# Side-chain replacements in a minibinder against EUBELI_00985

The target is the UPF0291 protein EUBELI_00985 from Lachnospira eligens.

Target sequence: MVTEKTLERINELYHKSKAEGLTDAELAEQKQLRADYVKAFRENLRGQLESIKIKNPDGSLIDVKARHDEKMKRLAEEQAEKGN

Starting design, a 93-residue minibinder: SIHELIDGIWDLHQDFIQEYPDIILADPPNADRPLRRAEREFHRKLRKLVRDAIREAPGKKALAHEVARLFMEILNKVLKLFKAVHRRMKASN

A model of the two together, with the target as the first chain:
């Protein structure tokens, strides 16, 4: 979860970059904090999308999480076979 | 098929949720135009996915629209939260 302190630091680094530039350490920090923020955002969306159930006209359900898990399993199996 | 539509919308949502915060964080004061552009492209791609699914299975038109609606409802909730965070970043500047 992104914290208030994380947001404050991201904003501080943005303004410093515009006013005077960043050191190499500050650039690395900025990159990591931005990646952490995007990751938290993506994980929040994924968790909510995985709760979707779609009801077919015949009453059966399509479980979005199960569909995505099966897709990821197939892709992982294909990559393993590529190595063999 | 409806499964292919779900897979495509999922991927589209994942790409967008990576792009949206990247645009904001790169240049928060000047993000509005590139965000509107990204949103237009997202909606264009979503409409194409839905149209293609309906063309392949015309009898499933209502289901294709319902799938798109359910995914969009979730995305809008997440974007609303992120927009609130973005407003706070701008206010602290």
């Amino acid at each position: 979860m992104v914290t208030e302190k994380t947001l404050e630091r991201i904003n501080e680094l943005y303004h410093k970059s515009k006013a005077e530039g960043l050191t190499d350490a500050e650039l690395a920090e900025q990159k990591q904090l931005r990646a952490d923020y995007v990751k938290a955002f993506r994980e929040n969306l994924r968790g909510q999308l995985e709760s979707i159930k779609i009801k077919n006209p015949d009453g059966s359900l399509i479980d979005v999480k199960a569909r995505h898990d099966e897709k990821m399993k197939r892709l992982a199996e294909e990559q393993a076979e590529k190595g063999n | 098929s409806i499964h292919e539509l779900i897979d495509g919308i999922w991927d589209l949502h994942q790409d967008f949720i990576q792009e949206y915060p990247d645009i904001i964080l790169a240049d928060p004061p000047n993000a509005d135009r590139p965000l509107r552009r990204a949103e237009r492209e997202f909606h264009r791609k979503l409409r194409k996915l839905v149209r293609d699914a309906i063309r392949e299975a015309p009898g499933k038109k209502a289901l294709a629209h319902e799938v798109a609606r359910l995914f969009m409802e979730i995305l809008n909730k997440v974007l609303k939260l992120f927009k609130a965070v973005h407003r706070r970043m701008k206010a602290s500047n």

The site is mostly helical. It includes a hydrophobic stretch, target Phe41, Leu45, Leu49, Ile52 and Ile54, with the basic Arg42, Arg67 and Lys71 nearby. The binder meets it mainly through helices 1 and 3.

All structures and outcomes here come from computation, and none from experiment. Each trial modifies the template, the best design so far, and its replacements are carried forward only if it scores above that template.

## Trial 1

What happens on changing glutamate 66 to glutamine and phenylalanine 82 to alanine in the binder's helix 3?

Prediction: The variant scores above the starting design and becomes the template. Phe82 lay against target Tyr37 and Phe41; alanine reaches only Phe41, while binder Met89 gains target Leu7. Position 66 has no steady contact in either form. Less bulk may let the helix settle, but neither replacement is tested alone.

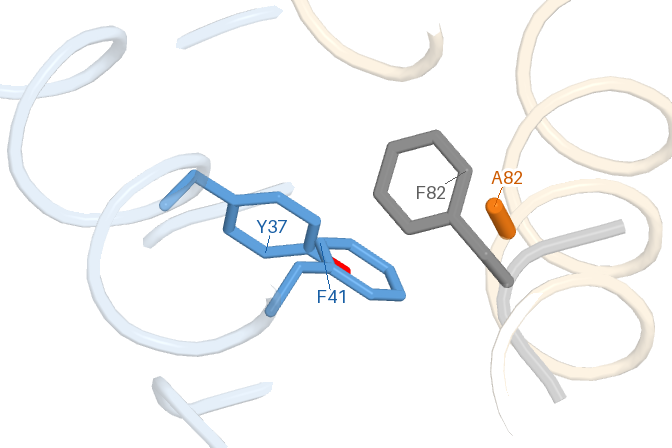
Phenylalanine 82 (gray) to alanine (orange), with target Tyr37 and Phe41 in blue. Throughout, dashed lines are the polar contacts of just the one model drawn; only those that persist from model to model count as bonds in the text.

## Trial 2

How does isoleucine 74 to lysine, in helix 3, fare?

Prediction: This design is predicted to bind better, and the lysine stays. It keeps isoleucine's contacts with target Gln48 and Ile52 but lets go of Leu49. Elsewhere, binder Gln66 hydrogen-bonds to the backbone of target Lys55. A hydrocarbon stem with a charged tip may suit this partly polar edge.

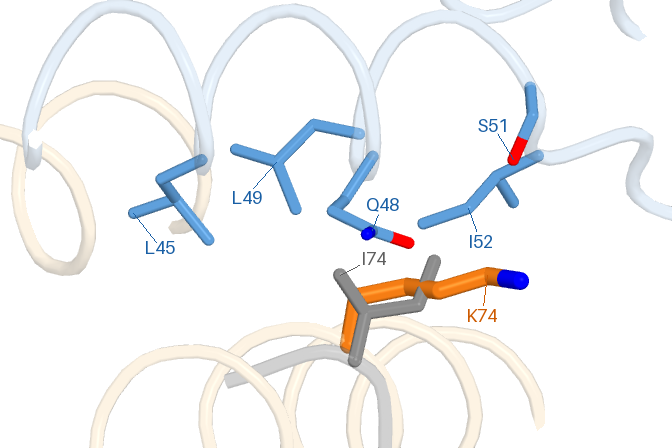
Isoleucine 74 to lysine, near target Gln48, Leu49, Ser51 and Ile52.

## Trial 3

What follows from arginine 88 to lysine, late in helix 3?

Prediction: It scores about level with the template, which stands. Either side chain forms a salt bridge with target Glu4, so the charge pairing survives.

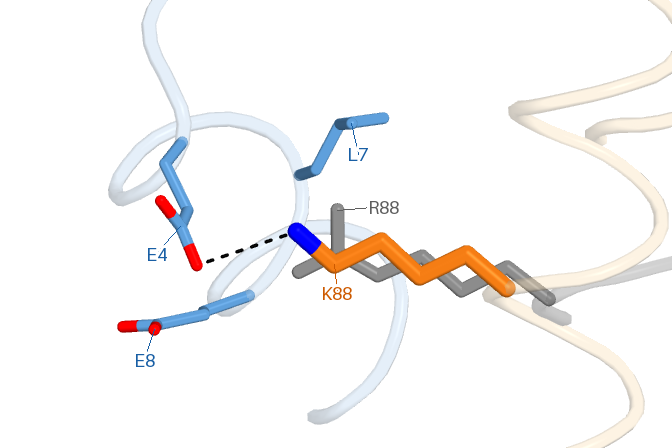
Arginine 88 to lysine, with target Glu4, Leu7 and Glu8.

## Trial 4

What comes of glutamine 18 to glutamate, aspartate 22 to glutamate and valine 67 to isoleucine?

Prediction: Modelled binding hardly moves. In helix 1, Glu18 turns a hydrogen bond with target Arg42 into a salt bridge, and Glu22 meets target Val38 more fully. In helix 3, position 67 still touches target Ile54. An added charge pair need not bring a net gain.

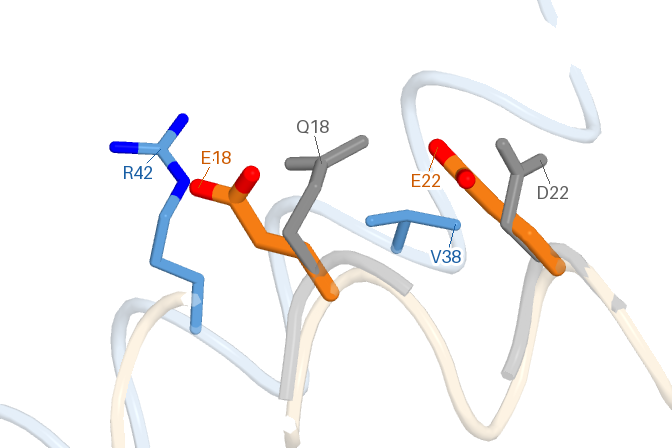
Glutamine 18 and aspartate 22, each to glutamate, beside target Val38 and Arg42.

## Trial 5

How does the design respond to tryptophan 10 to phenylalanine, in helix 1?

Prediction: It scores far below the template. Tryptophan nestled among target Arg46, Leu49, Glu50, Val64 and His68. The binder now adopts a different pose, with phenylalanine against target Arg42 and Leu45. The loss probably reflects that whole rearrangement, which the contacts alone do not explain.

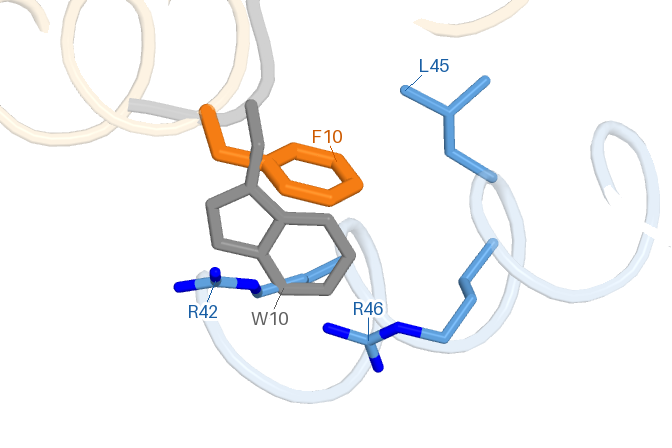
Tryptophan 10 to phenylalanine, the old binder overlaid on the new pose, with target Arg42, Leu45 and Arg46.

## Trial 6

What results from histidine 3 to tryptophan, aspartate 7 to threonine and proline 28 to threonine?

Prediction: Binding is expected to be much worse. Trp3 keeps histidine's neighbours, target Ile62 and Arg67. One helical turn on, Thr7 loses the salt bridge to Arg67 and only grazes target Lys71, while loop residue 28 leaves target Tyr14. The lost charge is a plausible cause, though not an isolated one.

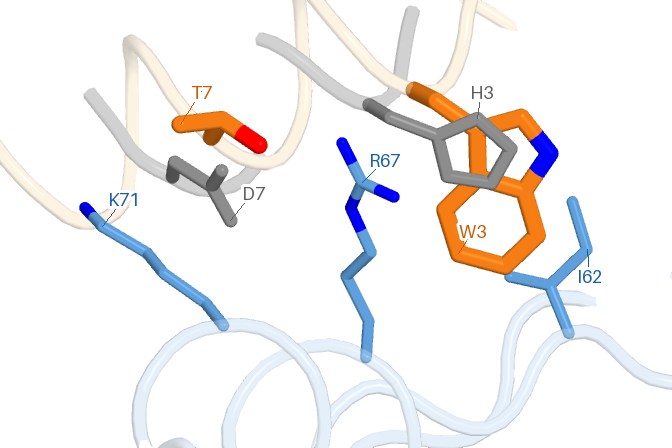
Histidine 3 to tryptophan and aspartate 7 to threonine, with target Ile62, Arg67 and Lys71.

## Trial 7

Where does leucine 70 to glutamine, in helix 3, rank?

Prediction: The variant roughly ties with the template. Glutamine still rests against target Ile52 and Ile54 and adds a hydrogen bond to the Lys53 backbone. Losses elsewhere, including binder Ile6's contact with target Ile54, may offset that bond.

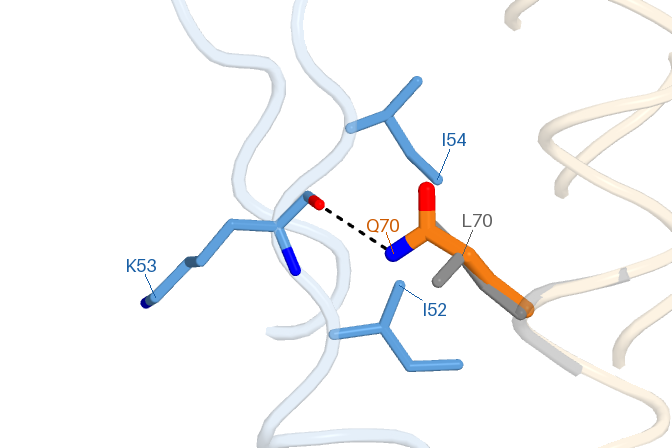
Leucine 70 to glutamine, alongside target Ile52, Lys53 and Ile54.

## Trial 8

What is the effect of tryptophan 10 to tyrosine?

Prediction: The two score about the same, so tryptophan remains. Tyrosine retains target Leu49, Val64 and His68, gives up Arg46 and hydrogen-bonds to Glu50. A smaller aromatic ring can apparently serve in this pocket.

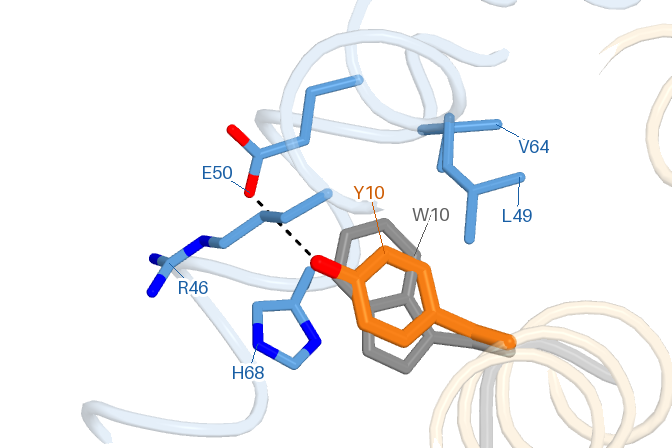
Tryptophan 10 to tyrosine, among target Arg46, Leu49, Glu50, Val64 and His68.

## Trial 9

How do histidine 3 to leucine, aspartate 22 to glutamate and proline 29 to valine fare together?

Prediction: The combination scores above the template and succeeds it. Leu3 touches target Ile62 and Arg67, as histidine did. Glu22 closes in on target Val38, while loop residue 29 now only brushes target Tyr14. Leucine may suit the nonpolar Ile62, but the credit cannot be divided; Glu22 also appeared in the neutral trial 4.

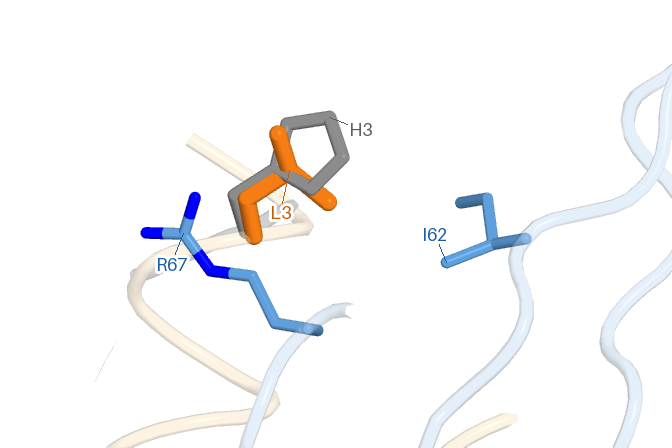
Histidine 3 to leucine, beside target Ile62 and Arg67.

## Trial 10

What if tryptophan 10 to tyrosine is paired with glutamine 18 to methionine?

Prediction: Expected binding is essentially unchanged. Tyr10 again exchanges contact with target Arg46 for a hydrogen bond to Glu50. Met18 stays against target Val38 and Arg42 without glutamine's hydrogen bond, suggesting that bond is dispensable.

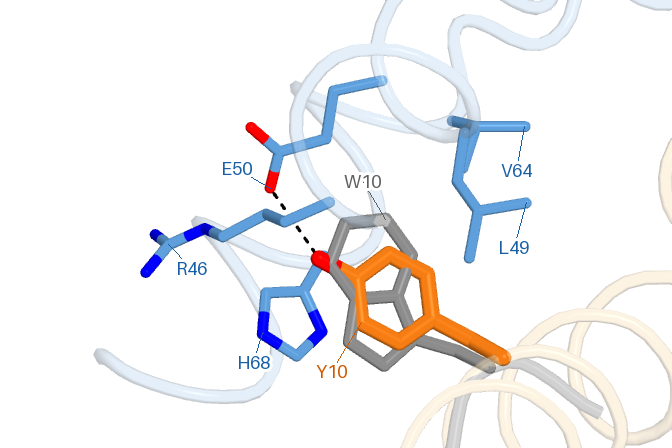
Tryptophan 10 to tyrosine, with target Arg46, Leu49, Glu50, Val64 and His68.

## Trial 11

What do isoleucine 17 to leucine and asparagine 93 to glutamine do?

Prediction: The pair scores on a par with the template. In helix 1, Leu17 keeps target Phe41 and Leu45 but loses Arg42. The terminal Gln93 keeps a hydrogen bond to target His15 while releasing Asn11 and Tyr14. Both preserve side-chain character, which may be enough.

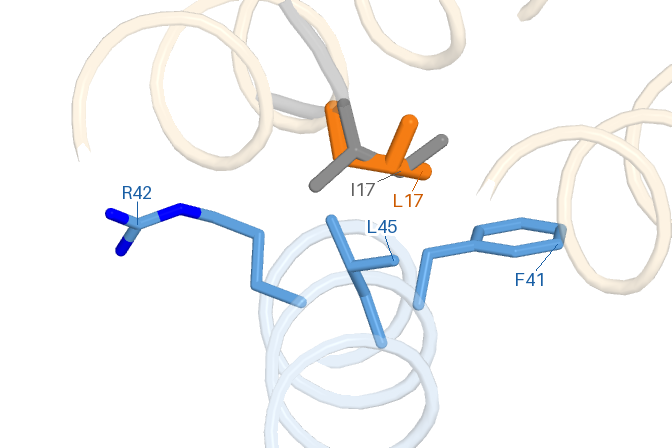
Isoleucine 17 to leucine, near target Phe41, Arg42 and Leu45.

## Trial 12

What happens with leucine 3 to phenylalanine, aspartate 7 to leucine and aspartate 11 to phenylalanine, all in helix 1?

Prediction: The result is predicted to bind worse. Position 3 keeps its partners, but the aspartates' salt bridges to target Arg67 and Lys71 disappear. Leu7 lies against target His68 and Lys71, and Phe11 against target Met72. Nonpolar contact seems a poor substitute for charge pairing on this basic patch.

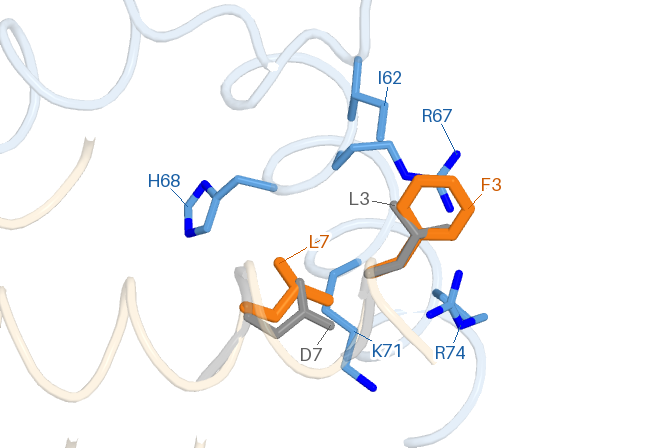
Aspartate 7 to leucine and leucine 3 to phenylalanine, with target Ile62, Arg67, His68 and Lys71.

## Trial 13

How do glutamine 14 to methionine and arginine 88 to lysine compare with the template?

Prediction: No clear difference emerges in computed binding. In helix 1, Gln14 bonded to the backbone of target Arg42; methionine spreads across target Arg42, Leu45, Arg46 and Leu49. Lys88 touches target Leu7 but lacks the bridge to Glu4. Gains and losses may cancel.

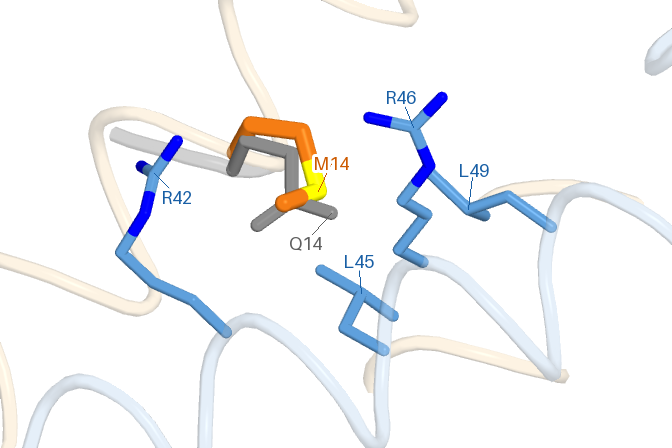
Glutamine 14 to methionine, facing target Arg42, Leu45, Arg46 and Leu49.

## Trial 14

What follows from proline 21 to methionine, in helix 1?

Prediction: Methionine scores slightly above proline and joins the template. Contact shifts from target Val38 and Phe41 to Tyr37 and Phe41, and binder Leu81 now reaches Phe41 too. The flexible side chain may fit these rings better, and removing proline may ease the helix.

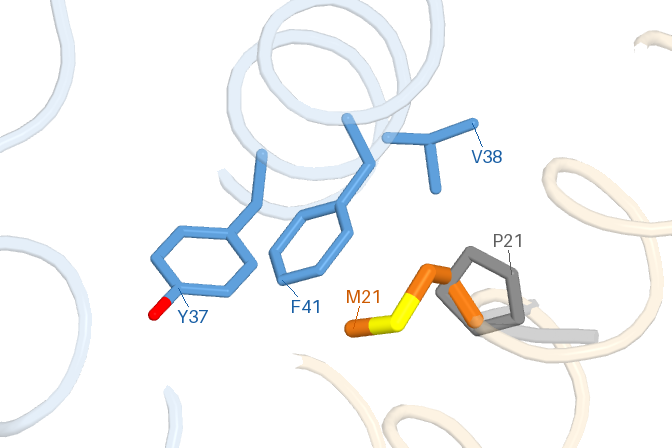
Proline 21 to methionine, by target Tyr37, Val38 and Phe41.

## Trial 15

What does methionine 89 to phenylalanine, in helix 3, do?

Prediction: It scores much like the template. The ring keeps target Asn11 and trades Leu7 for Ile10, apparently an even exchange of hydrophobic partners.

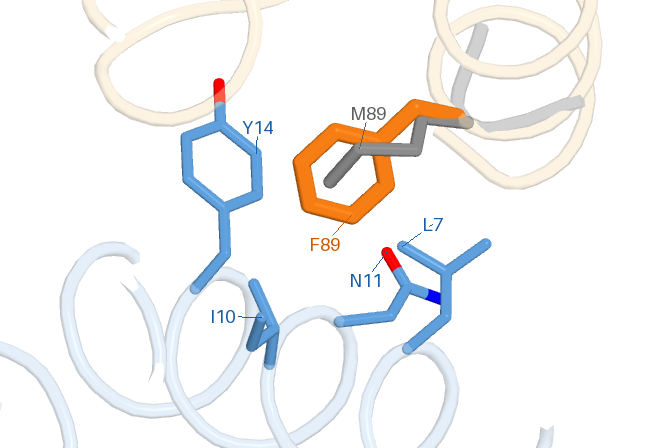
Methionine 89 to phenylalanine, with target Leu7, Ile10, Asn11 and Tyr14.

## Trial 16

What comes of tryptophan 10 to phenylalanine together with arginine 88 to lysine?

Prediction: This variant is predicted to bind about as well as the template and is not adopted. Phe10 loses target Arg46 but stays with Leu49, Glu50, Val64 and His68, and binder Lys88 keeps the bridge to target Glu4. Unlike in trial 5, the ring holds its place, so phenylalanine seems tolerable when the pose persists. Which of the other sequence differences permits this is unclear.

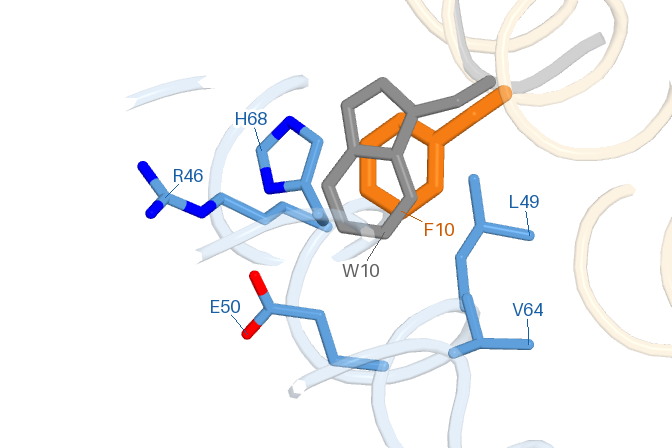
Tryptophan 10 to phenylalanine, among target Arg46, Leu49, Glu50, Val64 and His68.

## The resulting design

The best design comes from trial 14 and scores far above the start. It carries Leu3, Met21, Glu22, Val29, Gln66, Lys74 and Ala82.

Final sequence: SILELIDGIWDLHQDFIQEYMEIILADPVNADRPLRRAEREFHRKLRKLVRDAIREAPGKKALAHQVARLFMEKLNKVLKLAKAVHRRMKASN

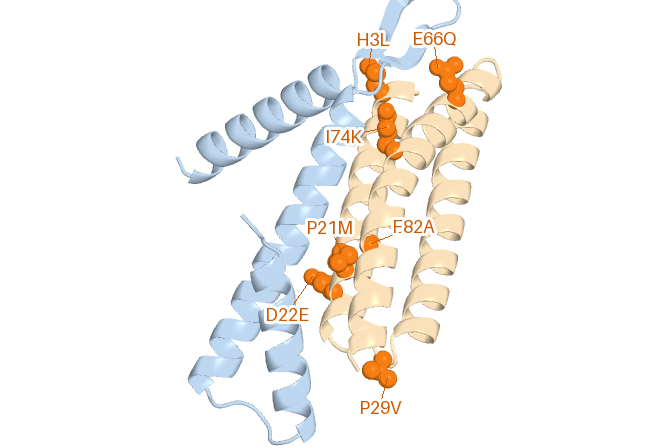
The final complex, with the target pale blue, the binder pale orange and side chains that differ from the start as orange spheres.

## What the target wants

The predictions favor an aromatic ring at binder position 10, beside target Leu49, Val64 and His68. Tryptophan and tyrosine both serve, while phenylalanine is less dependable. Nonpolar binder residues 6, 17, 21, 71, 75 and 78 cover the hydrophobic stretch, though only 17 and 21 are varied here. Lysine is preferred to isoleucine at 74, and methionine slightly to proline at 21. Leu3 and the small Ala82 have support only in combination with other replacements.

Binder positions 14, 18, 70, 88 and 89 accept the alternatives tried, without gain. The predictions also favor acidic side chains at 7 and 11, opposite target Arg67 and Lys71, although this evidence comes from grouped replacements. The changes to avoid are those that remove these charge pairs or dislodge the ring at position 10.